# Fitting an antibody to an arginine-rich face of a MerR regulator

Arginine is a demanding residue to bind. Its flat, positively charged tip is well solvated and sits on a long, flexible, partly greasy stalk, so a binder that covers it must make up for the water it displaces. This site, on a MerR-family DNA-binding transcriptional regulator from Actinomycetes, presents a cluster of arginines alongside serines and exposed aromatic rings.

Target sequence: MRIGELSARSGASVRSLRYYEEQGLLTAGRDSAGRRRYPESAVARVALIRRGFAASLSSRVIADLLPLLEAACVPRSRALLDAERQRLEAQIAAMTQARTRLDEVIALVTDPTRKCDA

The binder is an antibody Fv, with a heavy chain (HC) and a light chain (LC), each numbered sequentially.

Starting design: VH: QVQLQESGPGLVKPSETLSLTCAVSGHSIFGFALWGWIRQPPGRGLEWIGSIFDPDNTKTNPSLKSRATISVDTSKNQFSLKLNSVTAADTAVYYCARYSLDDDDDVYWGQGTLVTVSS VL: DIQLTQSPSFLSASVGDRVTIICRASQGIEESLAWYQQKPGKAPKLLIYAASKLQSGVPSRFSGSGSGTEFTLTISSLQPEDFATYYCQQDDSRPWTFGQGTKVEIK

Co-folded model of the target and the binder:
Amino acid sequence: MRIGELSARSGASVRSLRYYEEQGLLTAGRDSAGRRRYPESAVARVALIRRGFAASLSSRVIADLLPLLEAACVPRSRALLDAERQRLEAQIAAMTQARTRLDEVIALVTDPTRKCDA
Amino acid sequence: QVQLQESGPGLVKPSETLSLTCAVSGHSIFGFALWGWIRQPPGRGLEWIGSIFDPDNTKTNPSLKSRATISVDTSKNQFSLKLNSVTAADTAVYYCARYSLDDDDDVYWGQGTLVTVSS
Amino acid sequence: DIQLTQSPSFLSASVGDRVTIICRASQGIEESLAWYQQKPGKAPKLLIYAASKLQSGVPSRFSGSGSGTEFTLTISSLQPEDFATYYCQQDDSRPWTFGQGTKVEIK
């Protein structure tokens, strides 16, 4: 299929499909006119790539994950995803702490005895 | 609702470094997007400078011979351009832009800022 | 790098005219072409993406066609607000490149 059909069937925009190709996540064949050609399996592969980015995985992690999923390698796929989950949990904790610190600053400047001369 | 605003010096001396910042509001810089810089010499056409997705995914135009560096400051929700060793040929209006990577191909542009390279 | 060449570079037209601008690519880019409108002192505005898809909020008098190496922007009935410079841009491969522009002026 051509890139326009892949875009329609997968929901990914043409710019996104070009980006996936640049990142090595998606590979197109070329026809005699030099046009990109994709197998039927590309629809499912694009769906997995979109799910990976929606879960905030890097393109490198997605590139490592895709062959493991295609080979049904559950232990290695699980180990990779658990490491990424731990990274996300650490980021959530850091942002929660930052929000708590900001709330403390807001409380300091919102003292109800404080006056604001107009 | 994404708004982009360029800032930086309007005048830069030859051989110095041009440094611009794009402030992003109405959207997190960590969304699905490419963050880019484009320039336009006065009365001339548009030239793509480069884009960044994250620090490991930066691309620049080879015509700039590695003089351009694009970076992100996540704590300030902004991204930046540095262009080294400027000459009069680098005088242009500089635009920052957001290229969508979701299910559309939208592009959001800043207002542009003129940078003049003059002794 | 993919070079984009626009024809004509300069065009004088009257309100109500049909205007056609051509963009030629130095190699095949399939449908990976956008058209932008730029008015003096303003940022470019996206009109057409993916060769033929109309951007939201753009009047239907604008249309795009083409694939591969030759692309056309058409304005079916030129309006006073359409006097501007028009650029094609490819995003098939890096570096992304622009055509040299076509300035459309009042006759």

All structures and binding effects here are computed, not measured. Each candidate makes one substitution in the reference, the best design so far, and is compared with it.

## HC Phe32→His

After HC Phe32→His, the predicted affinity for the target is higher. In CDR-H1, Phe32 packs against target Phe53. Histidine keeps that contact and also reaches target Tyr20, although LC Asp91 loses its salt bridge to target Arg15. A smaller, more polar ring may suit this aromatic patch because it can both pack and hydrogen bond. This candidate becomes the reference.

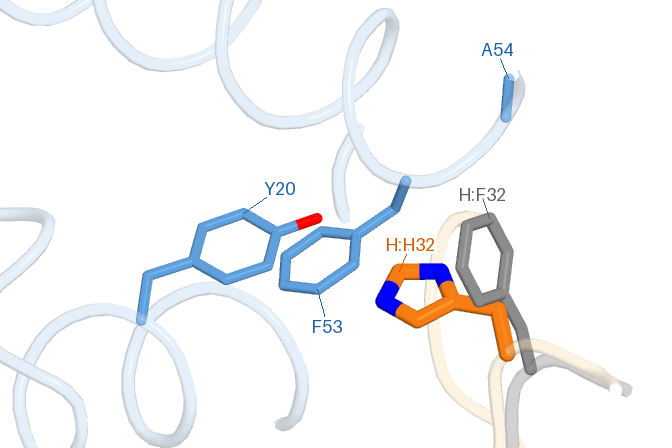
HC Phe32→His near target Tyr20, Phe53 and Ala54, with the old side chain in gray, the new one in orange and target residues in blue. Dashes in these pictures mark polar contacts in a single prediction; the text goes by what most predictions agree on, which may be fewer bonds.

## LC Glu30→Tyr

When LC Glu30→Tyr is introduced, predicted binding declines sharply. This CDR-L1 glutamate lies against target Arg35, forms a salt bridge with target Arg36 and hydrogen bonds to the Arg36 backbone. Tyrosine keeps the hydrogen bond and packs on target Ile3 and Arg36, but cannot form the salt bridge.

Elsewhere, HC Leu101 gains contact with target Ser16, but LC Glu31 loses target Arg2, and HC Asp102 loses its links to target Ser16 and Arg50. The missing charge and these wider disturbances probably both contribute. Glu30 stays.

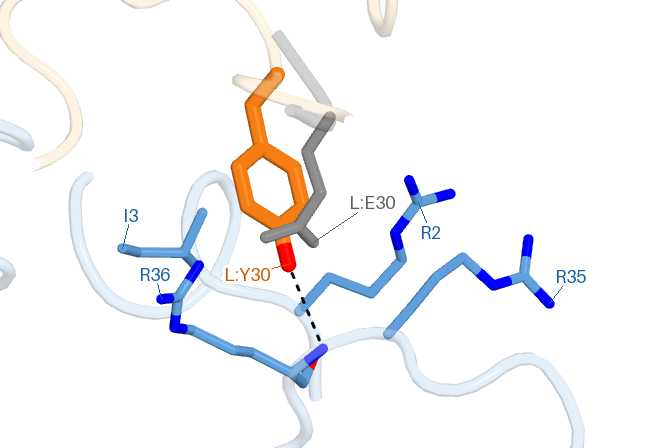
LC Glu30→Tyr beside target Arg2, Ile3, Arg35 and Arg36.

## LC Asp91→Glu

With LC Asp91→Glu in place, the binder is predicted to hold the target more tightly. In the reference, this CDR-L3 aspartate pairs with target Arg18. Glutamate, longer by one methylene, pairs with target Arg15 instead. Meanwhile HC Asp105 gives up its own salt bridge to Arg15, and LC Ser32 loses a hydrogen bond to Arg18. The longer acid may simply meet Arg15 at a better distance and angle. Glu91 joins His32 in the reference.

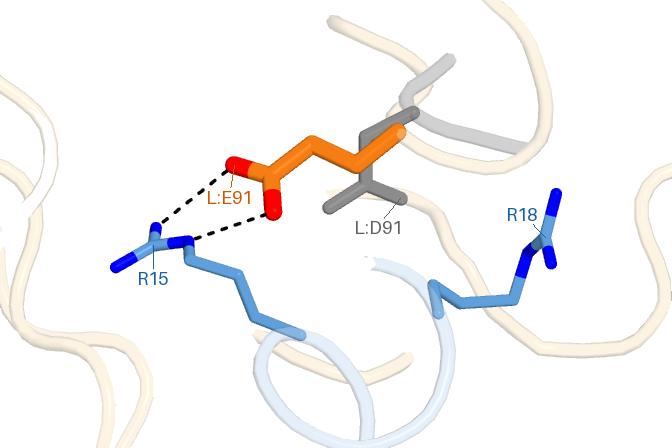
LC Asp91→Glu with target Arg15 and Arg18.

## HC Asp102→Gln

The complex bearing HC Asp102→Gln is likely about as tight as the reference complex. Asp102, in CDR-H3, uses its backbone to hydrogen bond with target Ser13 and Ser16, and its side chain to pair with target Arg50. Glutamine loses the salt bridge but keeps backbone bonds to both serines, suggesting that the main chain matters more here than the charge. Asp102 is retained.

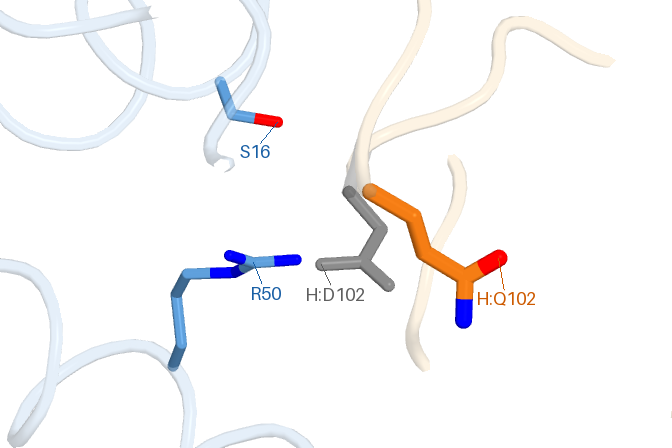
HC Asp102→Gln near target Ser16 and Arg50.

## LC Asp92→Glu

LC Asp92→Glu is likely a wash. This CDR-L3 aspartate makes a backbone hydrogen bond to target Arg18 and a salt bridge to target Arg36. Glutamate preserves both and adds a salt bridge to Arg18. The added pairing brings no predicted benefit, perhaps because aspartate can also reach Arg18, as it does in the starting model. The reference keeps Asp92.

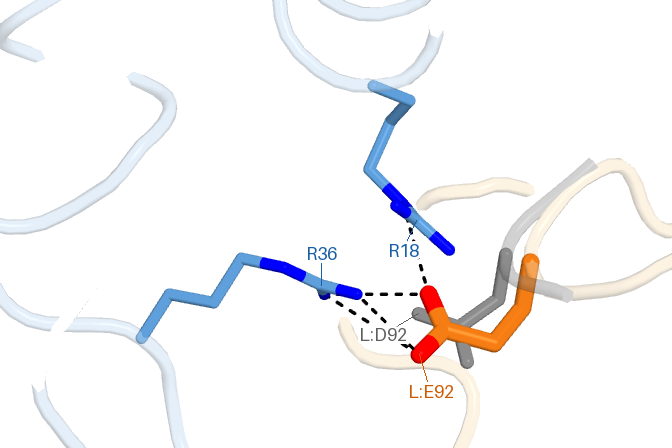
LC Asp92→Glu with target Arg18 and Arg36.

## LC Glu91→Ile

Relative to the reference, LC Glu91→Ile is predicted to strongly disfavor complex formation. Isoleucine still touches target Arg15, but hydrophobic packing replaces the salt bridge. That plausibly leaves the arginine covered without a nearby countercharge. Together with the aspartate result, this suggests the position needs both negative charge and reach. Glu91 stays.

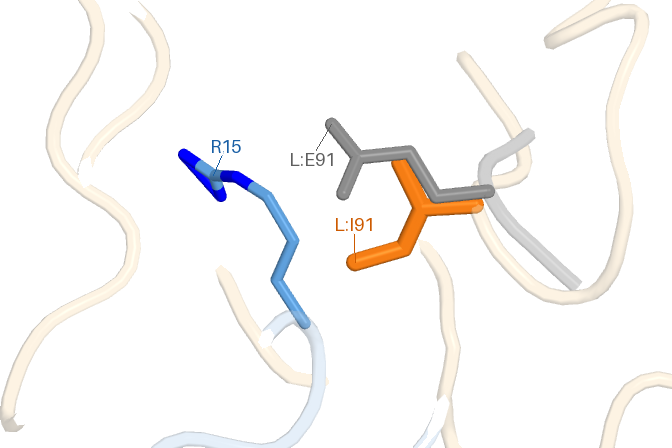
LC Glu91→Ile against target Arg15.

## HC Asp104→Lys

After HC Asp104→Lys, the computed affinity is about the same. Asp104 in CDR-H3 hydrogen bonds to target Ser13 through its backbone, whereas lysine only grazes that serine. Reversing a charge on so positive a surface might seem costly, but this aspartate has no salt bridge to lose, which may explain the tolerance. The lysine is not carried forward.

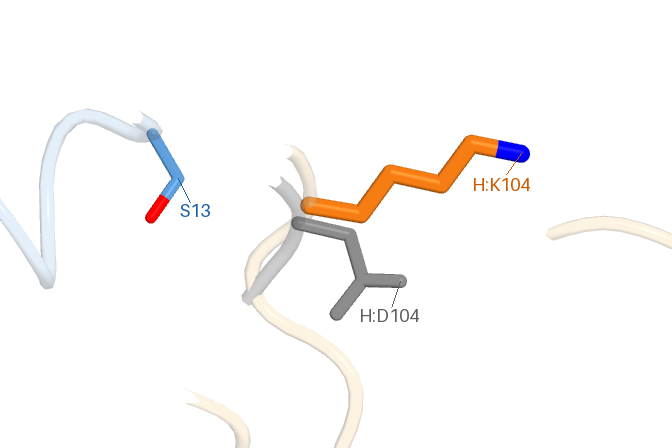
HC Asp104→Lys near target Ser13.

## LC Glu30→Asp

When LC Glu30→Asp enters the reference, modelled binding improves. Aspartate preserves the salt bridge to target Arg36 and the hydrogen bond to its backbone. Packing shifts from target Arg35 to Ile3 and Arg36, and LC Ala50 in CDR-L2 now touches target Val14.

The shorter acid may let the light chain settle closer while keeping its charge paired. Reaching Ile3 is unlikely to be enough alone, since tyrosine does that too. Asp30 becomes part of the reference.

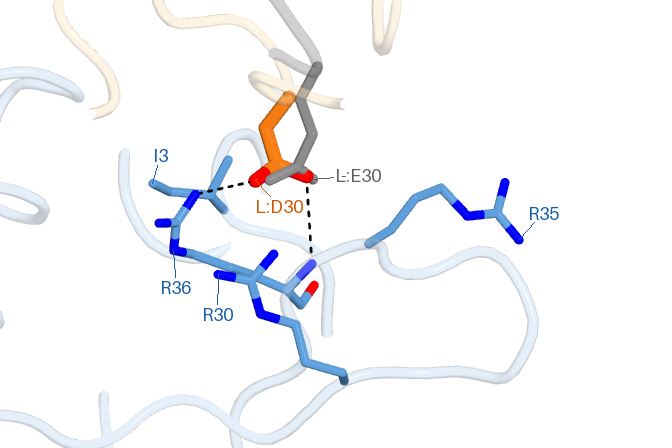
LC Glu30→Asp among target Ile3, Arg30, Arg35 and Arg36.

## HC Asp105→Gly

Once HC Asp105→Gly is made, the binder is expected to bind much as before. This CDR-H3 aspartate hydrogen bonds to target Ser13 and the backbone of target Arg15, and packs against Arg15. Glycine keeps only the bond from its own backbone to Arg15.

HC Asp102 also loses a backbone bond to Ser13 and its salt bridge to target Arg50, and HC Asp104 lets go of Ser13, while LC Arg94 gains packing on target Glu22. The contacts do not explain why so much loss costs so little. Asp105 remains.

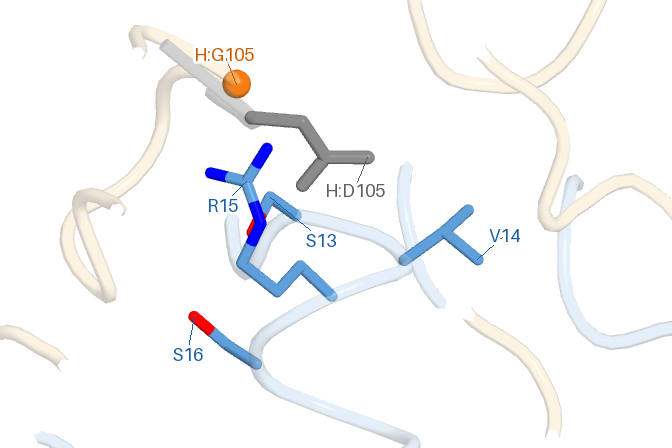
HC Asp105→Gly alongside target Ser13, Val14, Arg15 and Ser16.

## LC Arg94→Tyr

The complex formed with LC Arg94→Tyr is likely no tighter or looser than with the reference. Arg94 in CDR-L3 forms a salt bridge with target Glu22, while tyrosine packs against that glutamate instead. HC His32 also loses a hydrogen bond that it makes in the reference to the backbone of target Phe53. Ring packing may compensate for the ion pair, or the pair may contribute little. Arg94 is kept.

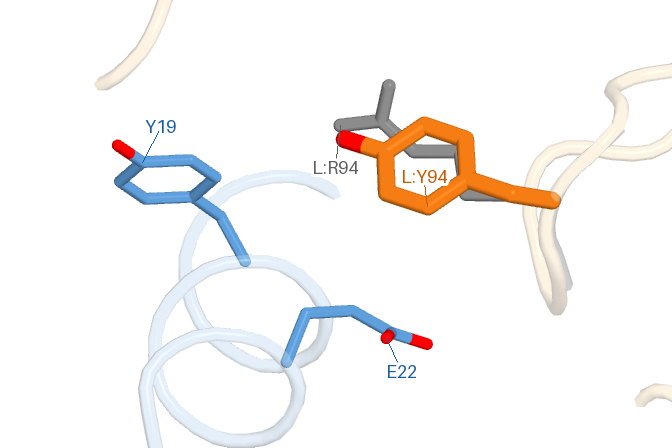
LC Arg94→Tyr near target Tyr19 and Glu22.

## HC Gly31→Ser

HC Gly31→Ser likely makes no difference to binding. Neither residue makes steady contact with the target from this CDR-H1 position, so the new hydroxyl has no partner there. Neighboring HC His32 again loses its hydrogen bond to the target Phe53 backbone, which suggests that bond is dispensable. Gly31 stays.

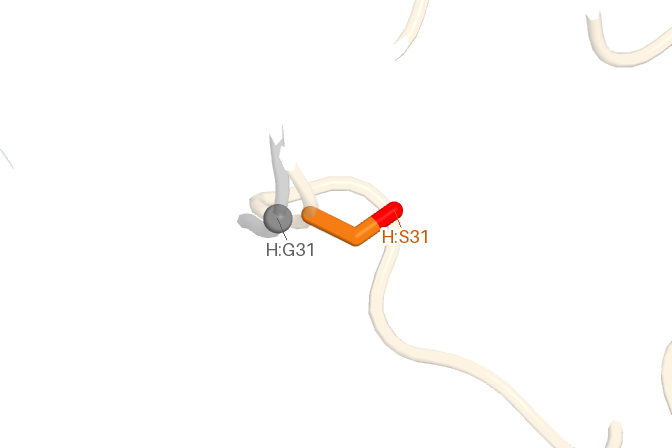
HC Gly31→Ser, with no target residue close enough to be drawn.

## HC Asp103→Glu

Compared with the reference, HC Asp103→Glu seems to leave predicted complex formation unaffected. Both acids only brush target Gly11, Ser13 and Arg50 from CDR-H3. The extra length produces no salt bridge with Arg50, so the interface has little reason to change. The reference retains Asp103.

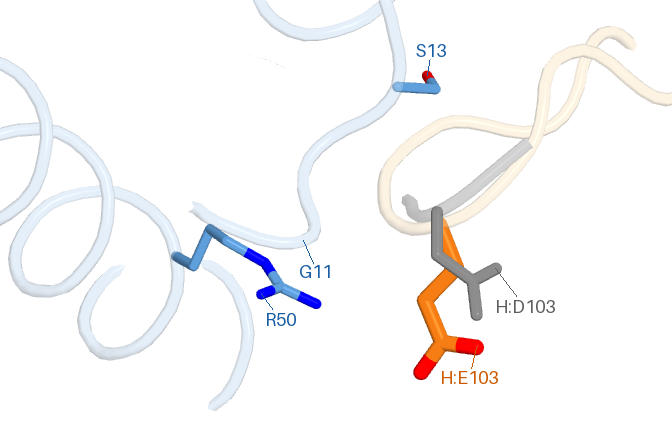
HC Asp103→Glu near target Gly11, Ser13 and Arg50.

## LC Asp30→Trp

After LC Asp30→Trp, the predicted affinity is lower. Tryptophan packs on target Arg35 and Arg36, but gives up the salt bridge, the hydrogen bond to the Arg36 backbone and the contact with target Ile3. LC Ala50 also loses target Val14. Aromatic rings can stack well on arginine, yet here neither tryptophan nor tyrosine appears able to replace a carboxylate. Asp30 stays.

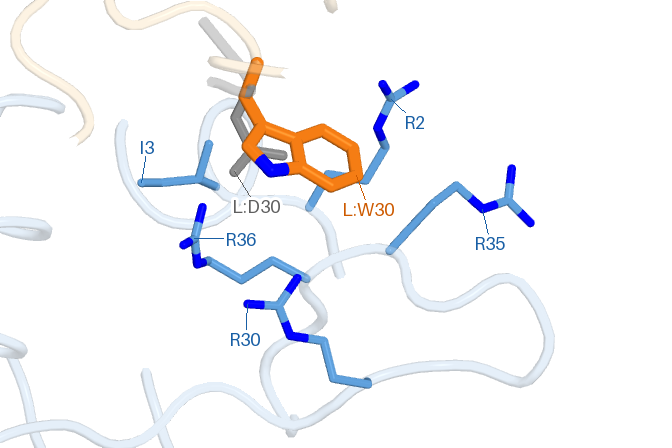
LC Asp30→Trp among target Arg2, Ile3, Arg30, Arg35 and Arg36.

## HC Ser100→Asp

When HC Ser100→Asp is introduced, computed binding holds steady. Serine and aspartate make the same backbone hydrogen bond from CDR-H3 to target Arg15. The new carboxylate forms no salt bridge, so merely adding an acid near an arginine seems insufficient. Ser100 is retained.

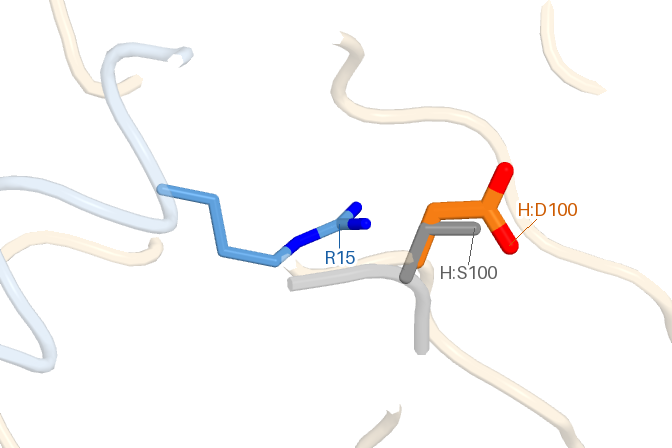
HC Ser100→Asp beside target Arg15.

## What this target wants from a binder

The best design carries HC Phe32→His, LC Asp91→Glu and LC Glu30→Asp. Its modelled interface is confident, and its predicted binding is far better than that of the starting design.

Final design: VH: QVQLQESGPGLVKPSETLSLTCAVSGHSIFGHALWGWIRQPPGRGLEWIGSIFDPDNTKTNPSLKSRATISVDTSKNQFSLKLNSVTAADTAVYYCARYSLDDDDDVYWGQGTLVTVSS VL: DIQLTQSPSFLSASVGDRVTIICRASQGIDESLAWYQQKPGKAPKLLIYAASKLQSGVPSRFSGSGSGTEFTLTISSLQPEDFATYYCQQEDSRPWTFGQGTKVEIK

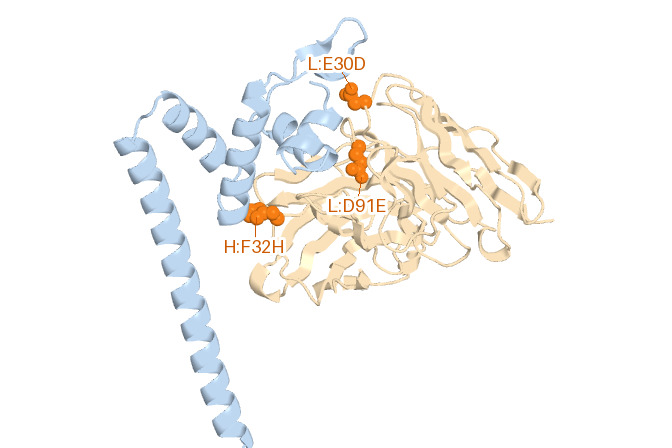
The final complex, with the target in pale blue, the binder in pale orange and side chains that differ from the start as orange spheres.

The predictions favor well-placed light-chain acids of the right length: a long glutamate at LC 91 for target Arg15 and a short aspartate at LC 30 for target Arg36. Either acid serves at LC 92, facing target Arg18 and Arg36. On the aromatic patch, histidine is preferred to phenylalanine at HC 32. HC Leu34, Phe53 and Leu101 pack on target Tyr19, though their importance is untested.

CDR-H3 holds target Ser13, Arg15 and Ser16 largely through its backbone, and tolerates the individual changes tried at HC 100 and 102 to 105. HC 31 and LC 94 also accept the alternatives tried, without predicted gain.

What the predictions disfavor is trading the key acids for uncharged bulk, whether an aromatic ring at LC 30 or isoleucine at LC 91. Keep those charges paired, and fit each side chain's length to the arginine it faces.